# Mutating a minibinder against a four helix bundle protein

The target was a four helix bundle protein from Acidobacteriota. Its binding site combined helical surfaces with a connecting loop and residues near both ends of the chain.

Target sequence: MMSENPIVSKSFAFALRTVKLCRILADEHKEYTLSRELLSSGTNIGRYVKAAVSGESRESFVQNMGKALQQADITEYWLQLISFAQLLNENEYESIERDRKEIAKMLTNIVKTSRGKL

Starting minibinder, 73 residues: MRTIEEMTPEEILRGAERWLERQGDGTYLGRFLGEIARDLKQAIEDNDPDAQAEAIEILRQNISDDALVRYAQ

Predicted starting complex, target first:
């Protein structure tokens, strides 16, 4: 079966994109501190999504999806900061921010809906 | 070959229900999506298109379109 959970696949693809961006920050701009923070938050989105989808309890699911959303919000902060510091051009910022925003919207919907279930 | 856009809410519900039958019962995700499928069924019975769309959005965020199409057959 070619089935794949879309929130899992999109958050993994975003994590890969984050890794590539952080490599550029380190290699081309010699920026290591902001890149480490971005790497952590940007890859942790998918890490928490993975934990949520494999868990057995509602509490674990809601908590991990909430943590994923929190990491998505934190990633926005770092992307904005990196863009304002002129370490990321406007087109690249808008492109990766579009992906982050889509994931954040999906996570918001999942978290809101799962909190209404028992 | 069908696309998700050609499916009725009833067909999407059937796809989701059959897909869920194939999943193990050891994860909360499966139970959560089972609740969403029941919400979709109720929304169809109530002829409530906004509630139908809300349920379908959650299902599609967690079950691929290919799976929904395939399992609805």
């Amino acid at each position: 079966m070619m089935s794949e959970n879309p929130i899992v696949s999109k958050s993994f693809a975003f994590a890969l994109r984050t890794v590539k961006l952080c490599r550029i920050l380190a290699d081309e701009h010699k920026e290591y501190t902001l890149s480490r923070e971005l790497l952590s938050s940007g890859t942790n989105i998918g890490r928490y999504v993975k934990a949520a989808v494999s868990g057995e309890s509602r509490e674990s699911f809601v908590q991990n999806m909430g943590k994923a959303l929190q990491q998505a919000d934190i990633t926005e902060y770092w992307l904005q900061l990196i863009s304002f510091a002129q370490l990321l051009n406007e087109n690249e910022y808008e492109s990766i921010e579009r992906d982050r925003k889509e994931i954040a919207k999906m996570l918001t919907n999942i978290v809101k809906t799962s909190r209404g279930k028992l | 070959m069908r696309t998700i856009e050609e499916m009725t809410p009833e067909e999407i519900l059937r796809g989701a229900e059959r897909w869920l039958e194939r999943q193990g019962d050891g994860t909360y995700l499966g139970r959560f999506l089972g609740e969403i499928a029941r919400d979709l069924k109720q929304a169809i019975e109530d002829n409530d298109p906004d509630a139908q769309a809300e349920a379908i959005e959650i299902l599609r965020q967690n079950i691929s379109d290919d799976a929904l199409v395939r399992y609805a057959q």

At the start, the binder's helix 2 laid Y28, L29 and F32 against target F61, while binder D39 formed a salt bridge with target K117. Helix 3 brought I58 to target N109, I110 and T113, and Q61 to target I7 and M106. All structures and binding effects described here were computed, and none was measured.

Each step mutated the parent, meaning the best design so far. Mutations always refer to the binder, and target residues are labelled as such.

## Step 1: E57Q

E57, in helix 3, only grazed target N109. Replacing it with glutamine left predicted affinity about the same, and the parent was retained. Q57 formed a hydrogen bond with target N109, but an exposed hydrogen bond may gain little over the bonds to water it replaces.

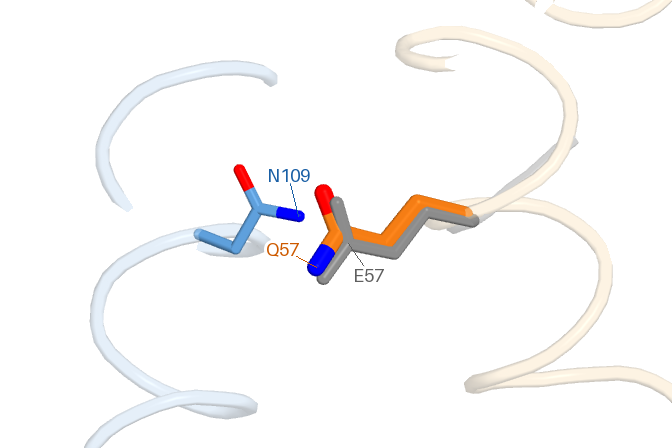
E57Q beside target N109, with the old side chain in gray, the new one in orange and target residues in blue. These views use one predicted model apiece and draw its polar contacts as dashes; the text follows the consensus of the predictions, so the two can differ.

## Step 2: R31K

R31, in helix 2, hydrogen-bonded to the backbone of target E56. With lysine there, the design was about as likely to bind, by the model, and the parent stayed. K31 made no stable target contact, suggesting that the arginine's bond had contributed little.

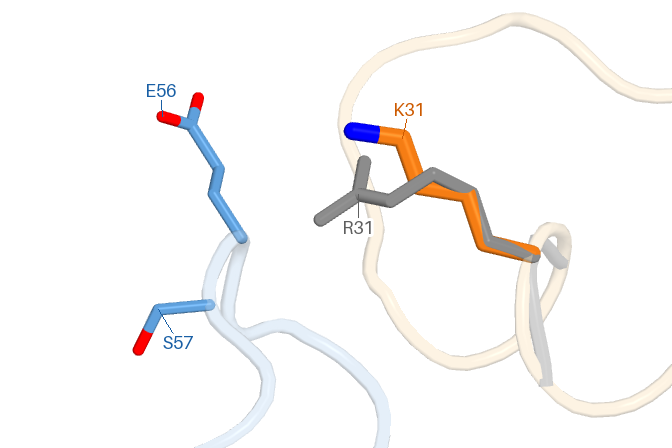
R31K with target E56 and S57.

## Step 3: R70D

R70, in helix 4, had no lasting contact with the target, and aspartate reversed its charge. The modelled interface was essentially no better or worse, so the mutation was not kept. D70 also lacked a partner, which probably explains the tolerance. Elsewhere, binder E57 gained a hydrogen bond to target N109.

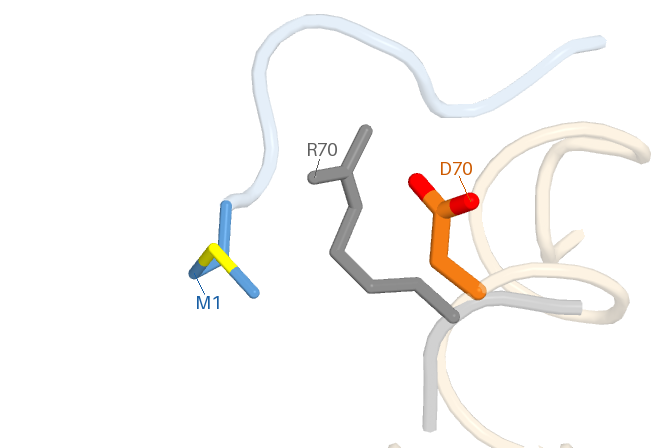
R70D with target M1.

## Step 4: T27N, N62Q, A67S and Y71R

Loop residue T27 rested on target S54, and N62 in helix 3 made a backbone hydrogen bond to target N5. A67 and Y71, in helix 4, had no stable target contacts. Together the four mutations were predicted to diminish binding greatly, and they were discarded. The variant could not be placed reliably on the target, so its contacts offered no explanation and no single mutation could be blamed.

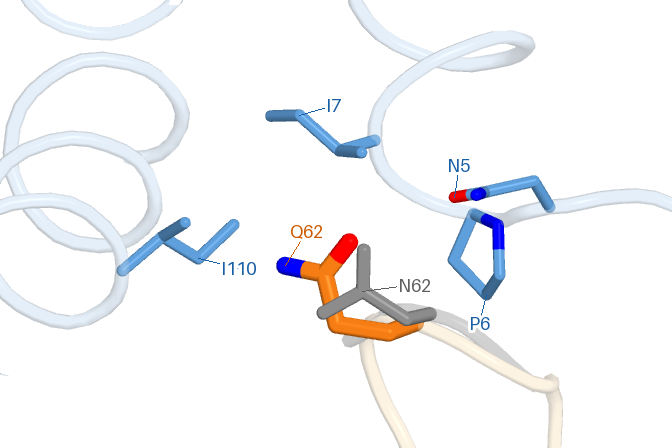
N62Q, with the variant laid onto the parent's pose, beside target N5, P6, I7 and I110.

## Step 5: W19Y and L29A

W19, in helix 1, made no consistent target contact, while L29, in helix 2, lay against target V53 and F61. With both side chains made smaller, the modelled interface improved, and this variant became the parent.

Y19 reached target E4, A29 kept the leucine's partners, and binder S64 settled against target P6. The smaller residues may have let the binder seat itself differently, though this step could not separate their contributions.

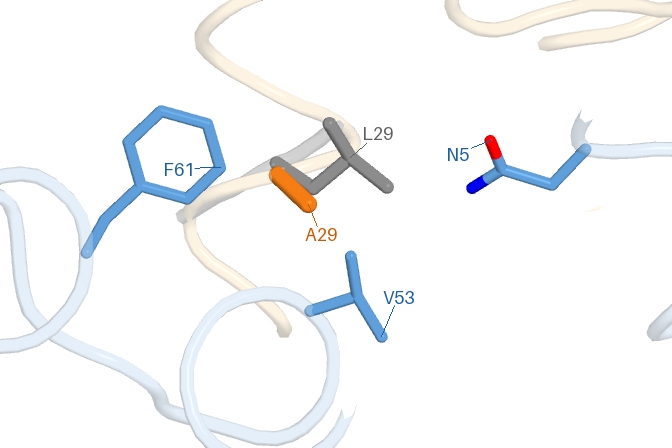
L29A with target N5, V53 and F61.

## Step 6: I58M

In this parent, I58 of helix 3 contacted target N109 and T113. Predicted affinity increased with methionine, which was carried forward. M58 held those contacts and also reached target I110. Its longer, unbranched side chain probably followed this partly nonpolar surface better than isoleucine could.

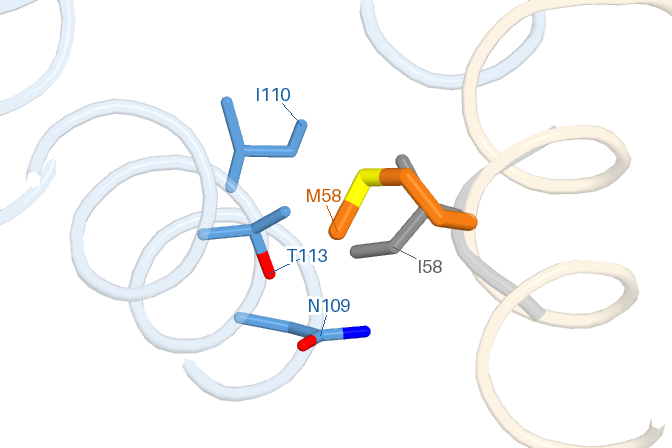
I58M with target N109, I110 and T113.

## Step 7: N62F

N62, in helix 3, only skimmed target E4, N5, P6, I7 and I110. Exchanging it for phenylalanine was predicted to boost binding, giving a new parent.

F62 nestled among target I7, F61, M65 and I110. These hydrophobic residues, drawn from distant parts of the sequence, formed a single patch. A large nonpolar ring likely shielded that patch from water in a way the small, polar asparagine had not.

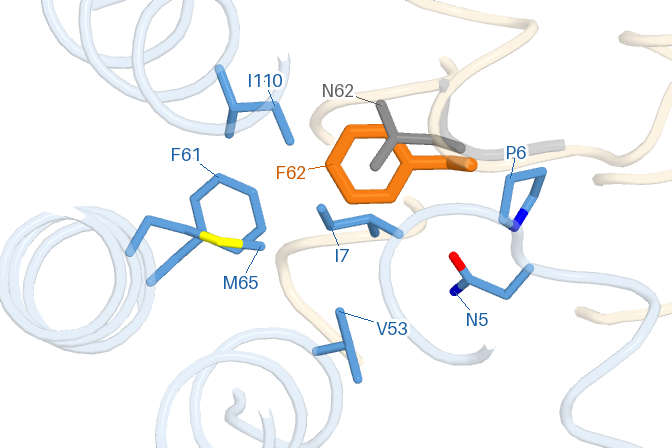
N62F amid target residues including I7, F61, M65 and I110.

## Step 8: F32S

F32, in helix 2, spanned target F61, T113, S114 and K117. Serine made the design far less likely to bind, by the model, and was rejected.

S32 contacted only target L118. Binder A29 also lost target V53, binder E35 lost target K117, and binder M58 lost target N109. The ring apparently both filled space and steadied the surrounding interface.

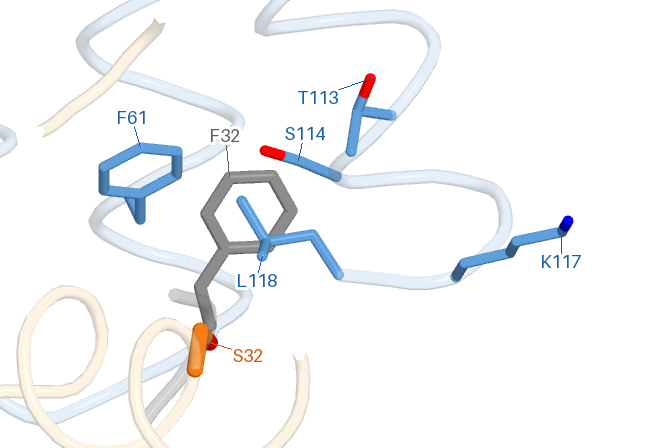
F32S with target F61, T113, S114, K117 and L118.

## Step 9: E35D and I63A

E35, in helix 2, leaned on target K117, and loop residue I63 brushed target E4 and P6. When both were shortened, the modelled interface deteriorated sharply, and the parent stood. D35 and A63 kept the same contacts, and binder E57 gained a hydrogen bond to target N109, so the contacts did not explain the loss.

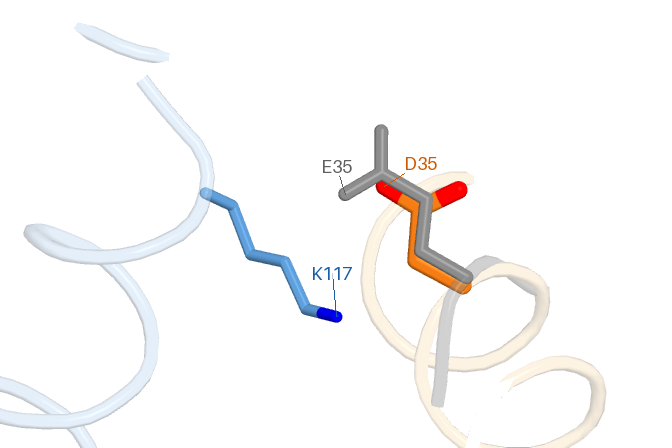
E35D with target K117.

## Step 10: A29L and A67T

This step restored leucine at A29, which touched target V53 and F61, and put threonine at A67, which lay at the fringe of target E4. Predicted affinity hardly changed, and neither mutation was kept.

Both new residues retained the old contacts. Position 29 seemed to accept either alanine or leucine, hinting that W19Y mattered in step 5, although the intervening mutations and A67T prevented a clean comparison.

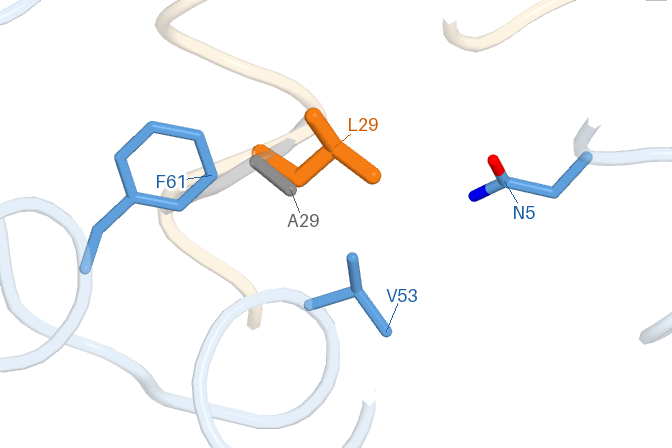
A29L with target N5, V53 and F61.

## Step 11: E35D

E35, lying against target K117, was now shortened on its own. The design was about as likely to bind as the parent, by the model, and did not replace it. D35 still touched target K117.

This pointed to I63A, alone or combined with E35D, as the cause of the loss in step 9. I63 may support the binder's own structure, since it had so little contact with the target.

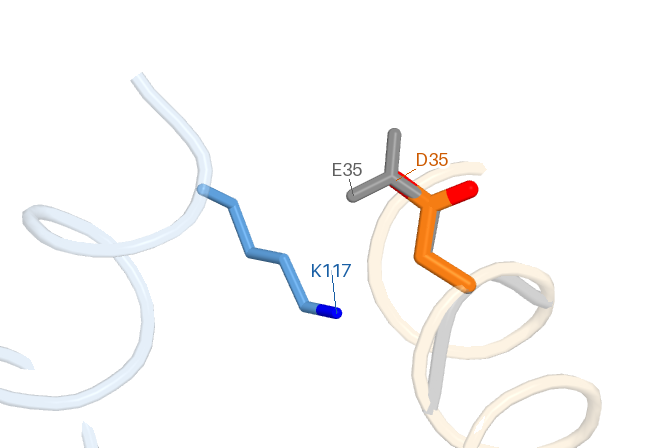
E35D as a single mutation, with target K117.

## Step 12: Y19N, T27V, S64W and A67E

Y19 and A67 lightly touched target E4, and T27 rested on target S54. Loop residue S64 lay against target E4 and shared a backbone hydrogen bond with it. Predicted affinity decreased steeply with the four mutations, and all were dropped.

N19 and E67 had no stable partners, V27 merely skirted target V53 through E56, and W64 lay on target N5, P6 and S9. Binder R70 lost the salt bridge it made to target E4 in the parent, and binder F32 lost target K117. The bulky tryptophan and added negative charge may have disrupted the contacts around target E4, but neither was tested alone.

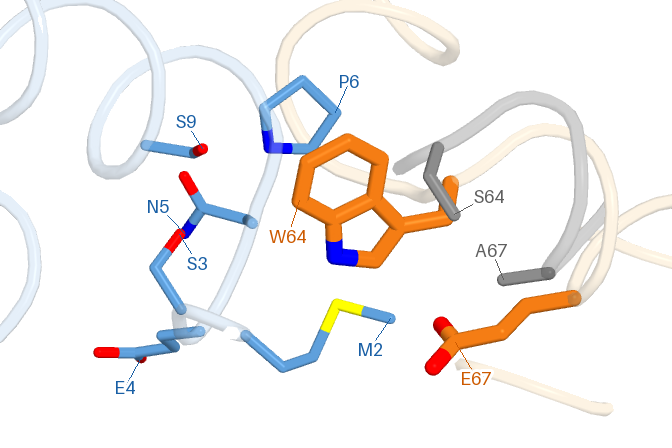
S64W and A67E with target M2, S3, E4, N5, P6 and S9.

## Step 13: M58Q and R60I

In helix 3, M58 covered target N109, I110 and T113, while R60 grazed target P6. The pair of mutations was predicted to diminish binding strongly, so the parent remained.

Q58 hydrogen-bonded to target T113 and the backbone of target N109 but no longer covered target I110, and I60 still grazed target P6. Binder E57 and Q61 gained contacts, while binder E35 lost target K117. The new hydrogen bonds may not have repaid the cost of burying a polar amide, although R60I could also have contributed.

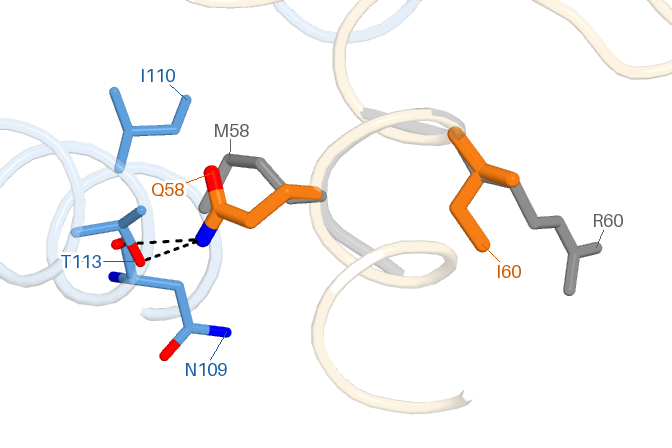
M58Q and R60I with target N109, I110 and T113.

## Step 14: A29P

A29 sat early in helix 2, against target V53 and F61. With proline, the modelled interface deteriorated badly, and alanine was retained.

P29 kept those partners, but binder T27 lost target S54, and binder Y28 lost its backbone hydrogen bond with target G55. Proline restricts the backbone and lacks an amide hydrogen, so it probably distorted a segment that had accommodated both alanine and leucine.

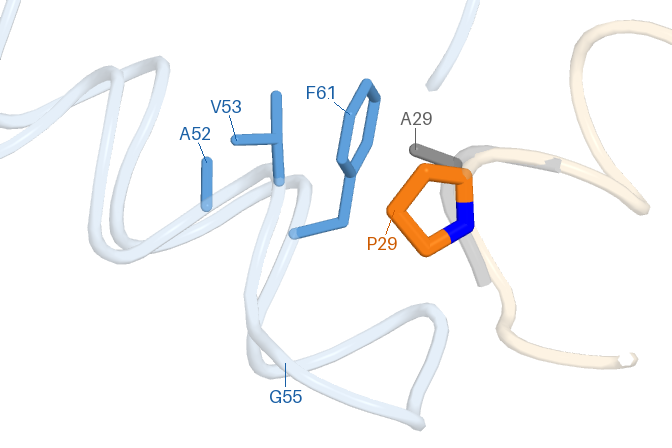
A29P with target A52, V53, G55 and F61.

## Step 15: M58T and F62V

M58 lay across target N109, I110 and T113, and F62 occupied the patch of target I7, F61, M65 and I110. With smaller, branched residues at both positions, the design was less likely to bind, by the model, and was set aside.

T58 hydrogen-bonded to target N109, while V62 made only glancing contacts and binder F32 lost target K117. New polar links, from binder Y28 and E35 to target R58 and from binder Q61 to target N109, apparently could not replace the lost nonpolar burial.

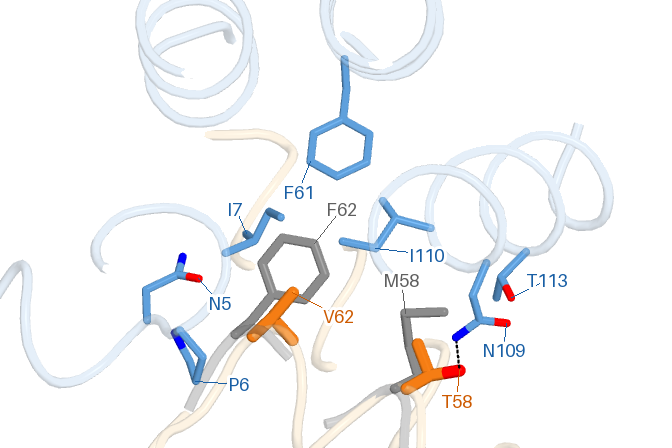
F62V and M58T with target residues including I7, F61, N109, I110 and T113.

## Step 16: T27N, M58N, Q61L and F62I

T27 touched target S54, and M58 and F62 met their respective patches on either side of target I110. Q61 contacted target M106 and shared a backbone hydrogen bond with target I7. Mutating all four produced a large decrease in predicted affinity, and the parent was kept.

L61 preserved the glutamine's contacts and added target N109 and I110. However, I62 held only target I110, N58 engaged only target T113, and N27 made just faint contacts. Binder Y28 and E35 again gained links to target R58, and binder F32 again lost target K117. As in step 15, poorer coverage by positions 58 and 62 was a plausible cause, though not an isolated one.

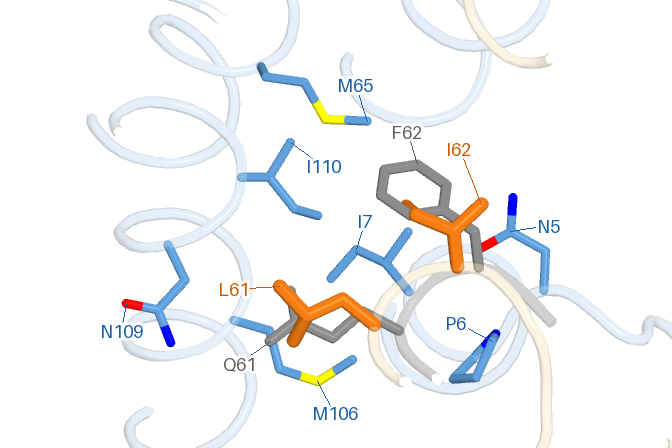
Q61L and F62I with target residues including I7, M65, M106, N109 and I110.

## Step 17: L20I, R22A, G30M and Q61H

L20 and R22 in helix 1 and G30 in helix 2 had no stable target contacts, whereas Q61 met target M106 and the backbone of target I7. The modelled interface improved, and all four mutations passed into the new parent.

H61 retained those contacts, extended onto target N109 and I110, and hydrogen-bonded to target N109. Its ring may suit this mixed surface by offering a flat face along with polar nitrogens. I20, A22 and M30 remained off the target but could have helped the fold, so the gain belonged to the set.

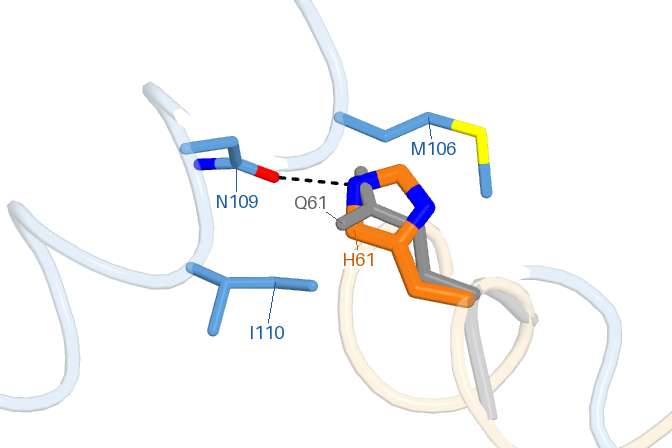
Q61H with target M106, N109 and I110.

## Step 18: F32I

F32 still bridged target F61, T113, S114 and K117, and isoleucine kept the position hydrophobic. The mutation was predicted to diminish binding severely and was not adopted.

I32 reached only target F61, while binder A29 lost target F61 and binder H61 no longer lay against target N109. Together with F32S, this suggested that the site needed the ring's size and shape as well as its hydrophobicity.

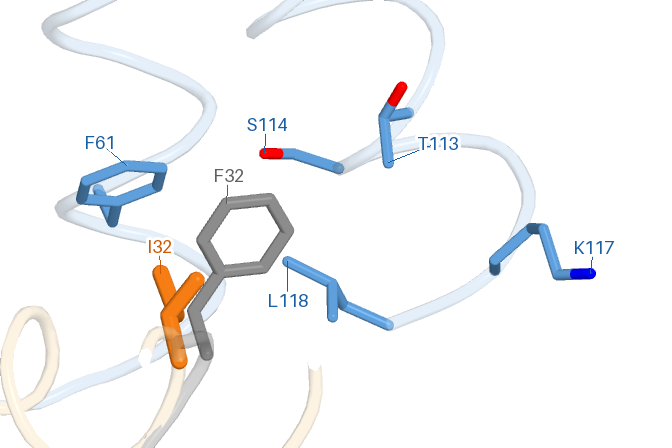
F32I with target F61, T113, S114, K117 and L118.

## Step 19: A22K

A22, in helix 1, had no persistent target contact. Predicted affinity stayed about level with lysine, and the parent was unchanged. K22 also found no partner, which suggested that removing a positive charge here had not driven the gain in step 17.

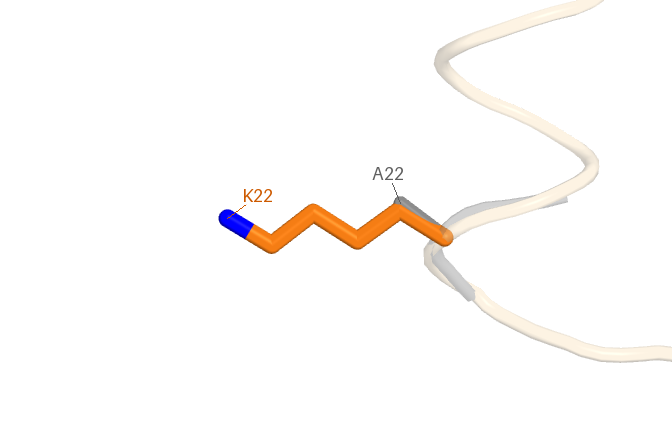
A22K, with no target residue close enough to be drawn.

## The resulting design

The best design came from step 17: MRTIEEMTPEEILRGAERYIEAQGDGTYAMRFLGEIARDLKQAIEDNDPDAQAEAIEMLRHFISDDALVRYAQ

It carried W19Y, L20I, R22A, L29A, G30M, I58M, Q61H and N62F. By the model, it was far more likely to bind than the starting design, and its interface was predicted with confidence.

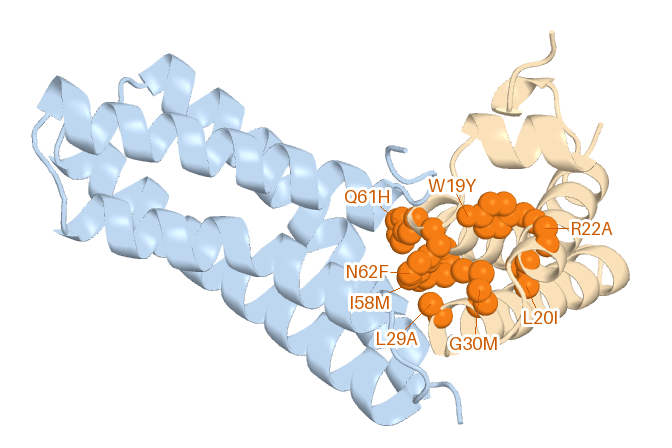
The final complex, with the target in pale blue, the binder in pale orange and side chains that differ from the start as orange spheres.

## What this target wants from a binder

The predictions favored broad nonpolar coverage around target F61 and I110. The clearest preferences were phenylalanine at binder position 32, spanning target F61, T113, S114 and K117; phenylalanine at 62, against target I7, F61, M65 and I110; and a flexible methionine at 58, across target N109, I110 and T113. Histidine at 61 and tyrosine at 19 were favored only alongside other mutations, while position 29 accepted alanine or leucine.

Around this core, the favored design had backbone hydrogen bonds from binder Y28, H61 and S64 to target G55, I7 and E4, respectively, and salt bridges from binder D39 to target K117 and binder R70 to target E4. Conservative swaps at binder positions 31, 35 and 57 made little predicted difference.

The predictions argued against shrinking binder F32 or placing proline at 29. Less directly, because the mutations came in groups, they also disfavored polar residues at 58, smaller residues at 62, and disturbing the loops at 27, 63 and 64. Overall, they favored keeping the hydrophobic patches covered over trading that coverage for extra hydrogen bonds.